# Reading an antibody interface on an S24/S26 peptidase domain

The target is a peptidase S24/S26A/S26B/S26C domain-containing protein from Ktedonobacteraceae: MGCPFIGEVGGGFPSPAEGWRERALDISELLQDHREATFYMVVWGDSMQGAGIADGDLVVVDRALEAQNESIIIALVNDGFLVKRYTQREDGAVILYSAHPRFPPLPIMPQATFEVWGVVTYVVRSLRPGSSLRARLQRWGRREEP

The starting binder is an antibody Fv: VH: QVQLQESGPGLVKPSETLSLTCTVSGFSGDTHYLHWVRQAPGKGLEWLGVIDIVGLDDYNTPFTSRLTISVDTSKNQFSLKLSSVTAADTAVYYCARDHLYVIEHWGQGTLVTVSS VL: EIVLTQSPDFQSVTPKEKVTITCRASQSVYGFVHWYQQKPDQSPKLLIKHADELMSGIPSRFSGSGSGTDFTLTINSLEAEDAATYYCQQSAGLPWTFGQGTKLEIK

Folding the sequences together gives this model.
């Protein structure tokens, strides 16, 4: 079920172009390139703050995408999930970066288990004071299934 | 193409505040940090601090009480303020931009002399 | 704080000879060591990143190696234009630090 799309906003905004259709926009439909491979996760911590991903944000993860250099990914390292920026050198060595000057780069050592679990494609954040998606999702999770 | 240009007064009196600006073109995205590095005449390179596009900063230990680095993203400008300067702060000051924790681009540097 | 110690501090070298500069870190920096060249009155210039990755436009006579705590910059057949001061730098941890520098002069 979607909501109306009204157009653009900003300085010097003209009237909506006549080419716009009157139809509801479903945000989940817009954000899902691979519906069966799309997942949602809540971020903990501040290590990606410089990339616009804050503690408590919801991220949209696509497990059908192949990570490219500098992709933001959900990494599985030694059975733990991390949100990081992925890089791979020409010799195959993988380095994961934070987006925060106080978090050092993480080289993936040969003996570590490593997998790109999925590629982060979108971030959703609550801008209401005193509100968080983490809290909303906790309430959503306590609701009984229909 | 990244271009960095430092600017500011070349002479500062002791006990006053040294203030520099770095104008950066091509500083886009979230994989870059801006660094300040200085070099006293005839001496080596000394890292002063770092700041990212959202204003998260960190400073070398001796400077934590005197140094402020800031960013104005609307002007593509980064600033350095070093208070209570002495002759020991005479140096060439560089701004430099990294990509993924590697400083790849340096400004031309600007000499600041602290003298009465 | 991670201290980088370069060796030698200074070297006078005949053209065409091989030059080796070492950089030792006070603790492991993995492969996060970078090498810069600085000519008089110029800004530093990145030669090699991540210990061994030669930057585009840098002559192939330059090479780097090492990991952990011990790193080497090699110039295989020195040219006159290579007279400069060379610095190693680590980005494994804040504060970032530079070696004290190695000045090369041509004999």
């Amino acid at each position: 079920m979607g909501c109306p799309f009204i157009g653009e906003v900003g300085g010097g905004f003209p009237s909506p172009a006549e080419g716009w259709r009157e139809r509801a926009l479903d945000i989940s439909e817009l954000l899902q390139d691979h519906r069966e491979a799309t997942f949602y996760m809540v971020v903990w911590g501040d290590s990606m703050q410089g990339a616009g991903i804050a503690d408590g944000d919801l991220v949209v993860v696509d497990r059908a995408l192949e990570a490219q250099n500098e992709s933001i990914i959900i990494a599985l390292v030694n059975d733990g999930f991390l949100v990081k920026r992925y890089t791979q050198r020409e010799d195959g060595a993988v380095i994961l970066y934070s987006a925060h000057p106080r978090f050092p780069p993480l080289p993936i050592m040969p003996q570590a288990t490593f997998e790109v679990w999925g590629v982060v494609t979108y971030v959703v954040r609550s801008l209401r004071p005193g509100s968080s998606l983490r809290a909303r999702l906790q309430r959503w999770g306590r609701r009984e299934e229909p | 193409q990244v271009q960095l240009q430092e600017s500011g007064p070349g002479l500062v009196k002791p006990s006053e505040t040294l203030s520099l600006t770095c104008t950066v073109s091509g500083f886009s995205g979230d994989t870059h940090y801006l660094h300040w590095v200085r070099q006293a005449p005839g001496k080596g390179l000394e890292w002063l601090g770092v700041i990212d596009i959202v204003g998260l900063d960190d400073y070398n230990t001796p400077f934590t009480s005197r140094l402020t680095i800031s960013v104005d993203t609307s002007k593509n400008q980064f600033s350095l303020k070093l208070s209570s300067v002495t002759a020991a702060d005479t140096a060439v000051y560089y701004c430099a931009r990294d990509h993924l924790y590697v400083i790849e681009h340096w400004g031309q540097g600007t000499l600041v002399t602290v003298s009465s | 704080e991670i201290v980088l110690t370069q060796s030698p501090d200074f070297q006078s070298v005949t053209p065409k000879e091989k030059v080796t500069i070492t950089c030792r870190a006070s603790q492991s920096v993995y492969g996060f060591v970078h090498w810069y060249q600085q000519k008089p009155d110029q800004s530093p210039k990145l030669l090699i990143k991540h210990a061994d990755e030669l930057m585009s436009g840098i002559p192939s006579r330059f090479s780097g190696s090492g990991s952990g705590t011990d790193f080497t910059l090699t110039i295989n057949s020195l040219e006159a234009e290579d007279a400069a001061t060379y610095y190693c730098q680590q980005s494994a941890g804040l504060p970032w630090t530079f070696g004290q520098g190695t000045k090369l002069e041509i004999k």

The site combines target strands bearing Glu70, Arg85, Arg89, Ile95 and Tyr97 with loops around Gly50 and from Ala99 to Met109. Binder residues are labelled heavy or light and numbered sequentially along each chain. All structures and outcomes here are computed, not measured. Each step is compared with the baseline, the best design so far.

## Step 1: heavy L100E

Problem. Heavy Leu100 rests against target Glu70 and Tyr97. Would the L100E variant bind better or worse than the baseline?

Solution. Far worse, the prediction says, with no reliable pose. A carboxylate beside target Glu70 probably brings repulsion while sacrificing hydrophobic packing.

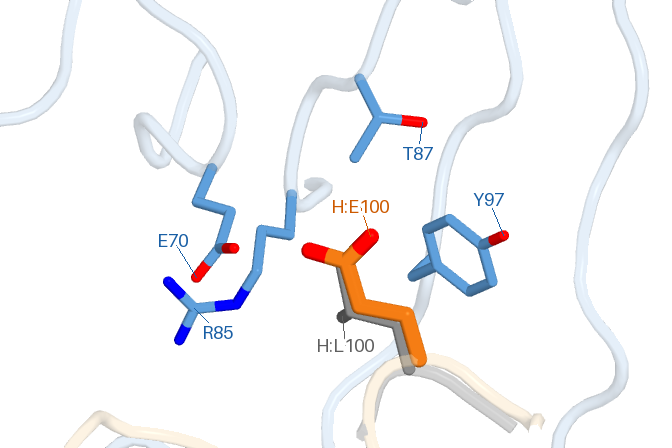
Heavy L100E overlaid on the baseline pose, with the old side chain gray, the new one orange, and target Glu70, Arg85, Thr87 and Tyr97 blue. These views use one predicted model apiece and draw its polar contacts as dashes; the text goes by what most predictions agree on, which may be fewer bonds.

## Step 2: heavy D30W and T31N, light H50D

Problem. Heavy Asp30 touches target Ala51 and forms a salt bridge with Arg85, which heavy Thr31 also contacts. Light His50 grazes target Arg89 and Tyr97. Do these replacements make a weaker or stronger partner?

Solution. Much weaker, by prediction, and its placement is uncertain. Tryptophan may crowd the site, but no replacement is isolated.

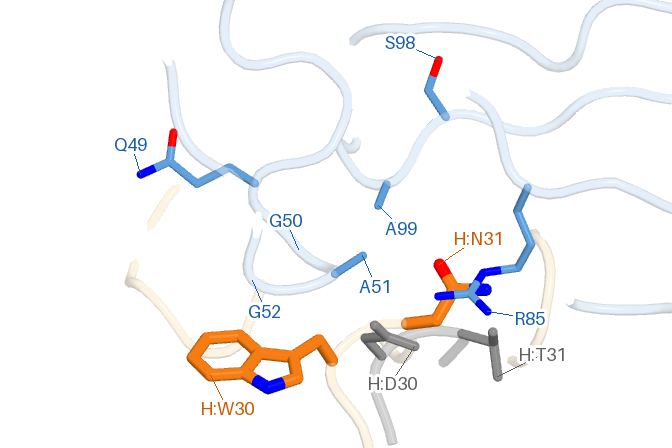
Heavy D30W and T31N near target Ala51 and Arg85.

## Step 3: heavy L100H and Y101M, light H50Q

Problem. All three original residues reach target Tyr97, light His50 only faintly. Heavy Tyr101 also hydrogen-bonds to the backbone of target His100 and Phe103. Is predicted binding up, down or flat?

Solution. Sharply down, without a dependable pose. Methionine cannot reproduce the tyrosine hydroxyl's bonding, which may contribute.

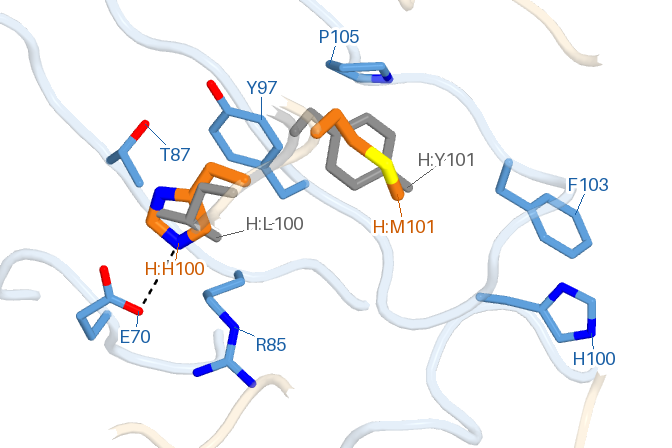
Heavy L100H and Y101M with target Glu70, Tyr97, His100 and Phe103.

## Step 4: heavy D30T

Problem. Heavy Asp30 pairs with target Arg85, beside Ala51. Gain, loss or no change from D30T?

Solution. A large predicted loss, leaving the complex unsettled. Threonine removes the charge and branches close to the backbone, and either could matter.

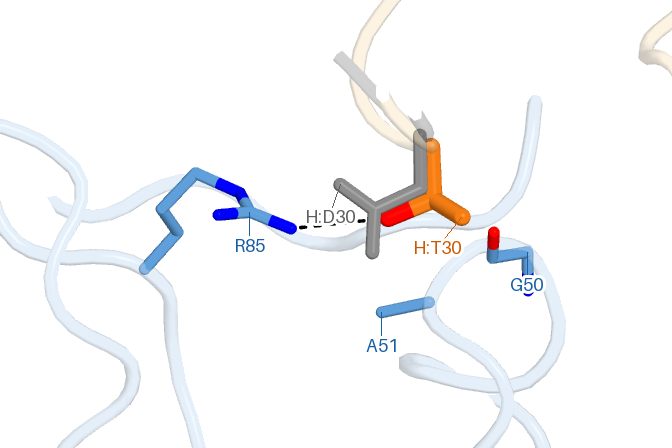
Heavy D30T beside target Gly50, Ala51 and Arg85.

## Step 5: heavy T31E

Problem. Heavy Thr31 lies against target Arg85. Is the T31E variant expected to keep, gain or lose binding?

Solution. It is expected to lose a great deal, and no trustworthy pose emerges. Pairing glutamate with arginine looks attractive, but target Glu70 is also nearby and may repel it.

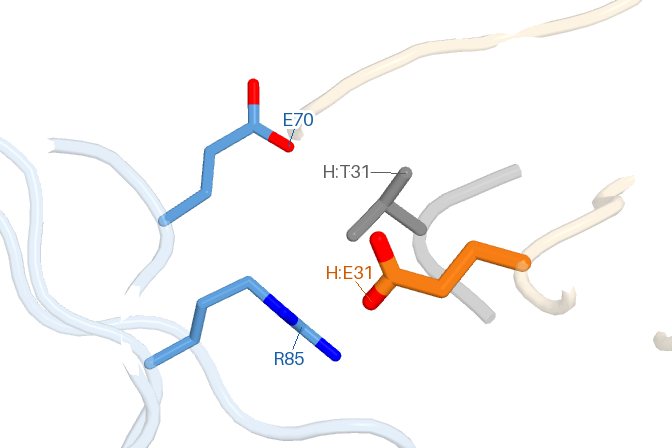
Heavy T31E overlaid on the baseline pose near target Glu70 and Arg85.

## Step 6: heavy D30P, L56P and L100T

Problem. Heavy Asp30 meets target Arg85, heavy Leu56 covers target Gln49, His100 and Pro101, and heavy Leu100 meets target Tyr97. Should we expect these replacements to improve the binder?

Solution. No, expect a steep decline, with no clear binding mode. The prolines may distort their loops, though the causes cannot be separated.

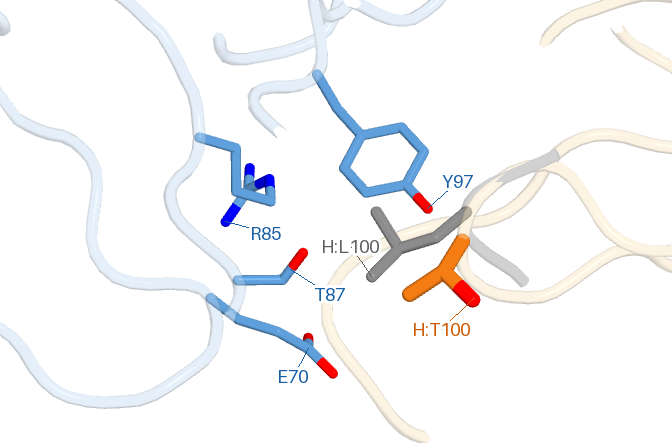
Heavy L100T overlaid on the baseline pose near target Glu70 and Tyr97.

## Step 7: heavy D30S, D58P and L100N

Problem. Heavy Asp30, Asp58 and Leu100 contact target Arg85, Arg102 and Tyr97, respectively. Would this variant bind better or worse?

Solution. Far worse in the computed ranking, and its contacts cannot be trusted. Polar asparagine may be a poor substitute for leucine, but the other replacements could share responsibility.

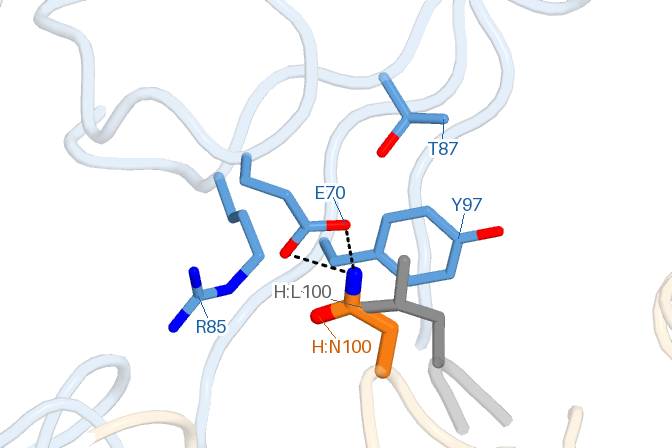
Heavy L100N among target Glu70, Arg85, Thr87 and Tyr97.

## Step 8: heavy D30I

Problem. Isoleucine replaces heavy Asp30, the neighbour of target Ala51 and Arg85. Is the variant a weaker or stronger partner?

Solution. Much weaker, it appears from the prediction, with no settled pose. Isoleucine and threonine are both uncharged and branched at the beta carbon, a combination that may fit badly here.

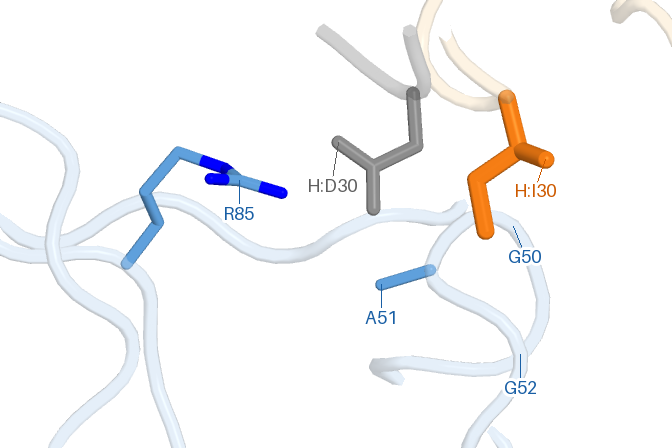
Heavy D30I overlaid on the baseline pose beside target Ala51 and Arg85.

## Step 9: heavy L100R and Y101L, light A92W

Problem. Heavy Leu100 and Tyr101 both press on target Tyr97, while light Ala92 skims target Pro104 and Pro105. Up, down or flat after these replacements?

Solution. Predicted binding is far down, and the docking is uncertain. Added bulk or the missing tyrosine hydroxyl could be responsible.

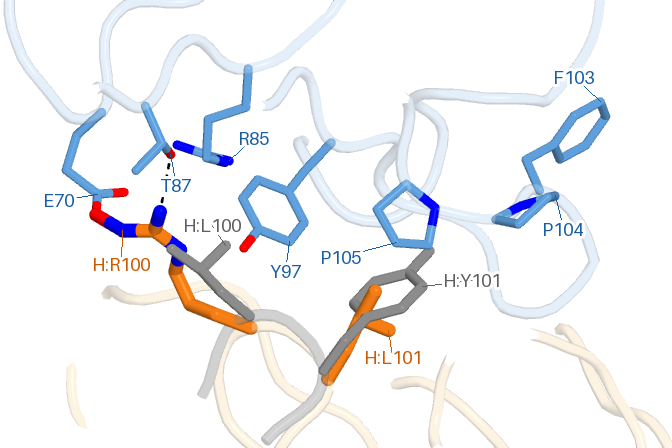
Heavy L100R and Y101L near target Glu70, Arg85, Tyr97 and Pro105.

## Step 10: heavy D58A

Problem. Heavy Asp58 leans on target Arg102, whose salt bridge is with heavy Asp57. Gain, loss or no change from D58A?

Solution. A predicted gain, and this variant becomes the baseline. Alanine hardly reaches target Arg102, so added contact is not the explanation. Perhaps the second carboxylate costs more to strip of water than it repays.

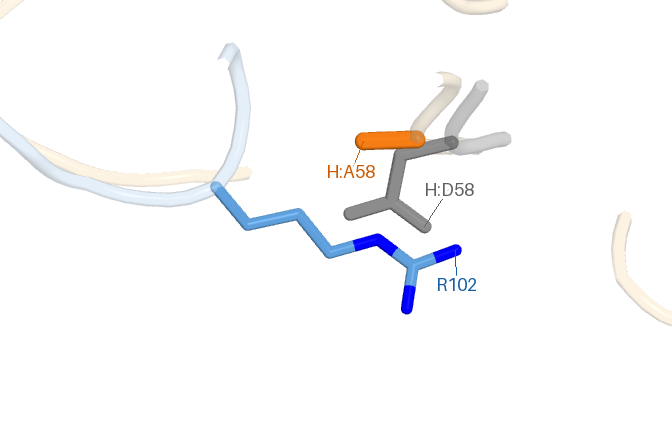
Heavy D58A beside target Arg102.

## Step 11: heavy D30S

Problem. Heavy Asp30 still touches target Ala51 and pairs with Arg85. Is D30S likely to keep, gain or lose binding?

Solution. It is predicted to keep about the same binding, and the baseline retains aspartate. Serine preserves the target Ala51 contact and hydrogen-bonds to Arg85. A small polar group may therefore matter more than charge, although threonine and isoleucine are tested on a different baseline.

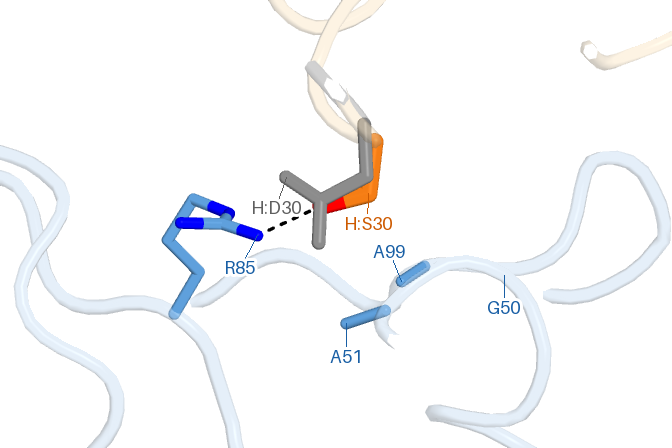
Heavy D30S near target Ala51 and Arg85.

## Step 12: heavy Y33Q and Y101H, light D52T

Problem. Heavy Tyr33 contacts target His100 and Pro101, and heavy Tyr101 contacts target Tyr97, Pro104 and Pro105. Both hydrogen-bond to the target backbone. Light Asp52 pairs with target Arg89. Should we expect improvement from replacing all three?

Solution. Yes, improvement is expected, and all three enter the baseline. Heavy Gln33 touches target Pro101, heavy His101 touches target Tyr97, and light Thr52 hydrogen-bonds to target Arg89. These sparser contacts do not explain the gain, and no single replacement can claim it.

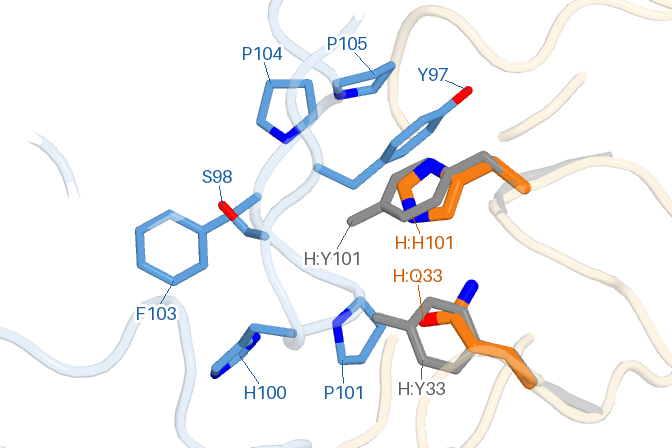
Heavy Y33Q and Y101H with target Tyr97, His100, Pro101 and Pro105.

## Step 13: heavy D52W

Problem. Heavy Asp52 only brushes target Gly50, Ala99 and Pro101. Would D52W bind better or worse?

Solution. Worse, as modelled, so the baseline stands. Tryptophan settles against those residues and target His100, but heavy Gln33 loses target Pro101 and heavy Asp57 loses its salt bridge to target Arg102. The ring seems to gain contact at its neighbours' expense.

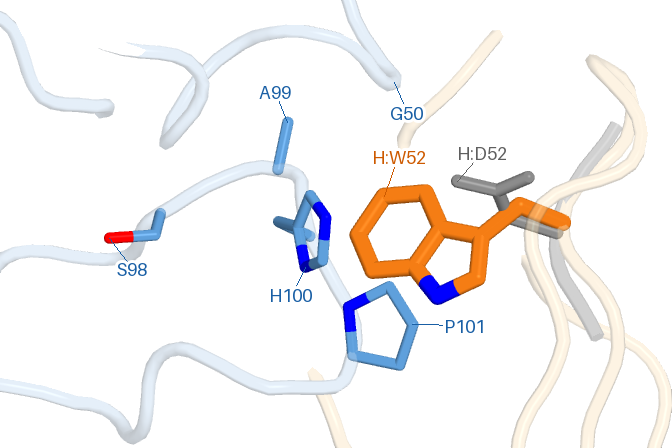
Heavy D52W with target Gly50, Ala99, His100 and Pro101.

## Step 14: heavy Q33M and D57A, light F32Y

Problem. Heavy Gln33 touches target Pro101, heavy Asp57 pairs with target Arg102, and light Phe32 sits on target Ile95, Pro105 and Pro107. Is this variant a weaker or stronger partner?

Solution. Far weaker by prediction, with no credible pose. Losing the salt bridge or pushing a hydroxyl into a nonpolar patch could each contribute.

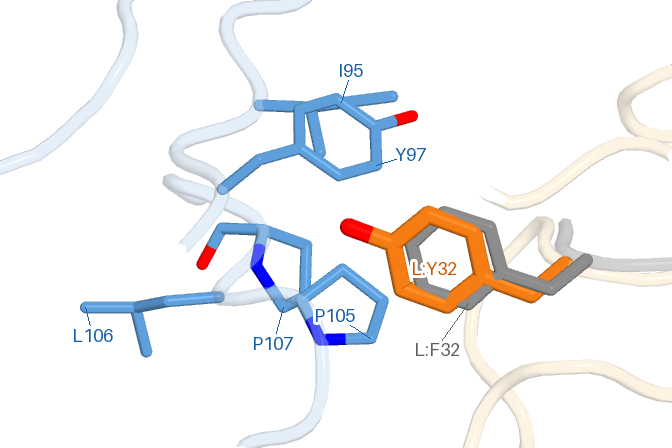
Light F32Y near target Ile95, Pro105 and Pro107.

## Step 15: heavy S28L, light T52D and S91T

Problem. Heavy Ser28 makes no lasting target contact, light Thr52 hydrogen-bonds to target Arg89, and light Ser91 grazes target Pro105. Is predicted binding up, down or flat?

Solution. Up, and all three carry forward. Light Asp52 restores the salt bridge to target Arg89, and heavy His101 now reaches target Pro105. Heavy Leu28 and light Thr91 engage no more than their predecessors. The charge pair plausibly helps, but it is not tested alone.

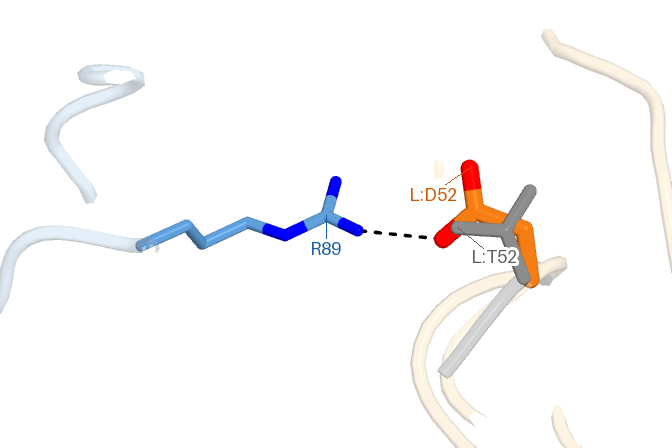
Light T52D beside target Arg89.

## Step 16: heavy L100W

Problem. Heavy Leu100 still lies against target Glu70 and Tyr97. Gain, loss or no change from L100W?

Solution. A predicted loss, so leucine stays. Tryptophan adds contacts with target Arg85 and Thr87 and a backbone hydrogen bond to Tyr97. However, heavy His99 loses its hydrogen bond to target Glu70, and heavy His101 loses target Pro105. The extra bulk probably shifts the loop.

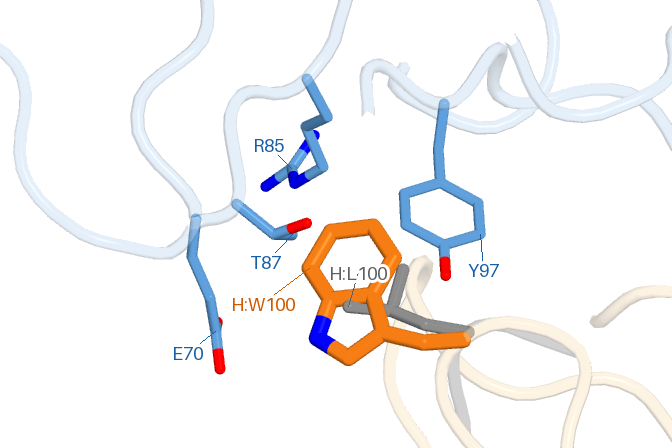
Heavy L100W among target Glu70, Arg85, Thr87 and Tyr97.

## Step 17: heavy D30E, light Y30W and E53Y

Problem. Heavy Asp30 pairs with target Arg85, light Tyr30 covers target Pro107 and Met109, and light Glu53 pairs with target Arg89. Should we expect these replacements to help?

Solution. No, expect a decline. Heavy Glu30 and light Trp30 preserve the earlier contacts, while light Tyr53 has no stable hold on the target. The missing salt bridge is a likely contributor, though not an isolated one.

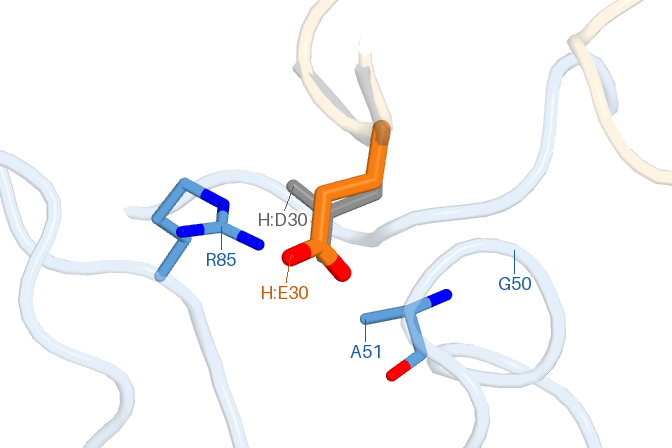
Heavy D30E beside target Gly50, Ala51 and Arg85.

## What the target wants

The best design comes from step 15 and ranks far above the start, with a confidently predicted interface. It carries heavy S28L, Y33Q, D58A and Y101H, plus light S91T.

Its sequences are: VH: QVQLQESGPGLVKPSETLSLTCTVSGFLGDTHQLHWVRQAPGKGLEWLGVIDIVGLDAYNTPFTSRLTISVDTSKNQFSLKLSSVTAADTAVYYCARDHLHVIEHWGQGTLVTVSS VL: EIVLTQSPDFQSVTPKEKVTITCRASQSVYGFVHWYQQKPDQSPKLLIKHADELMSGIPSRFSGSGSGTDFTLTINSLEAEDAATYYCQQTAGLPWTFGQGTKLEIK

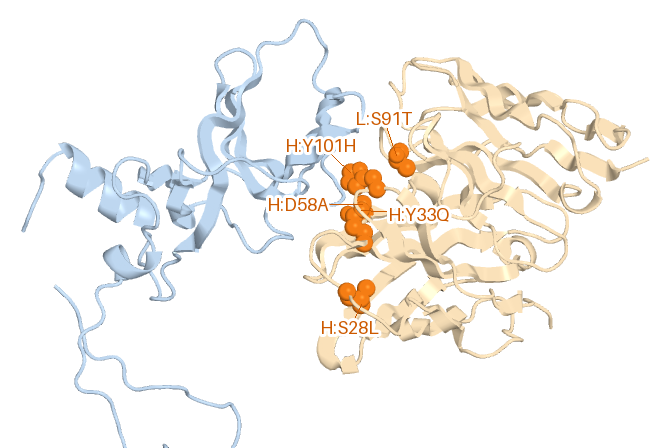
The whole final complex, with the target pale blue, the binder pale orange, and side chains that differ from the start as orange spheres.

The predictions favor acidic partners for the target's arginines: heavy Asp30 for Arg85, heavy Asp57 for Arg102, and light Asp52 and Glu53 for Arg89. Only the first is tested alone, and serine serves about as well there.

They also favor nonpolar packing, with heavy Leu100 against target Tyr97 having the most direct support. The modelled interface further relies on heavy Leu56 and Gln33 at target Pro101, heavy His99 at target Glu70, heavy His101 at target Tyr97, and aromatic light Tyr30 and Phe32 around target Pro107.

They disfavor glutamate at heavy 31 or 100, threonine or isoleucine at heavy 30, and tryptophan at heavy 52 or 100, and they prefer alanine to aspartate at heavy 58. On this surface, a side chain that adds contacts can still lower predicted binding when its neighbours lose theirs.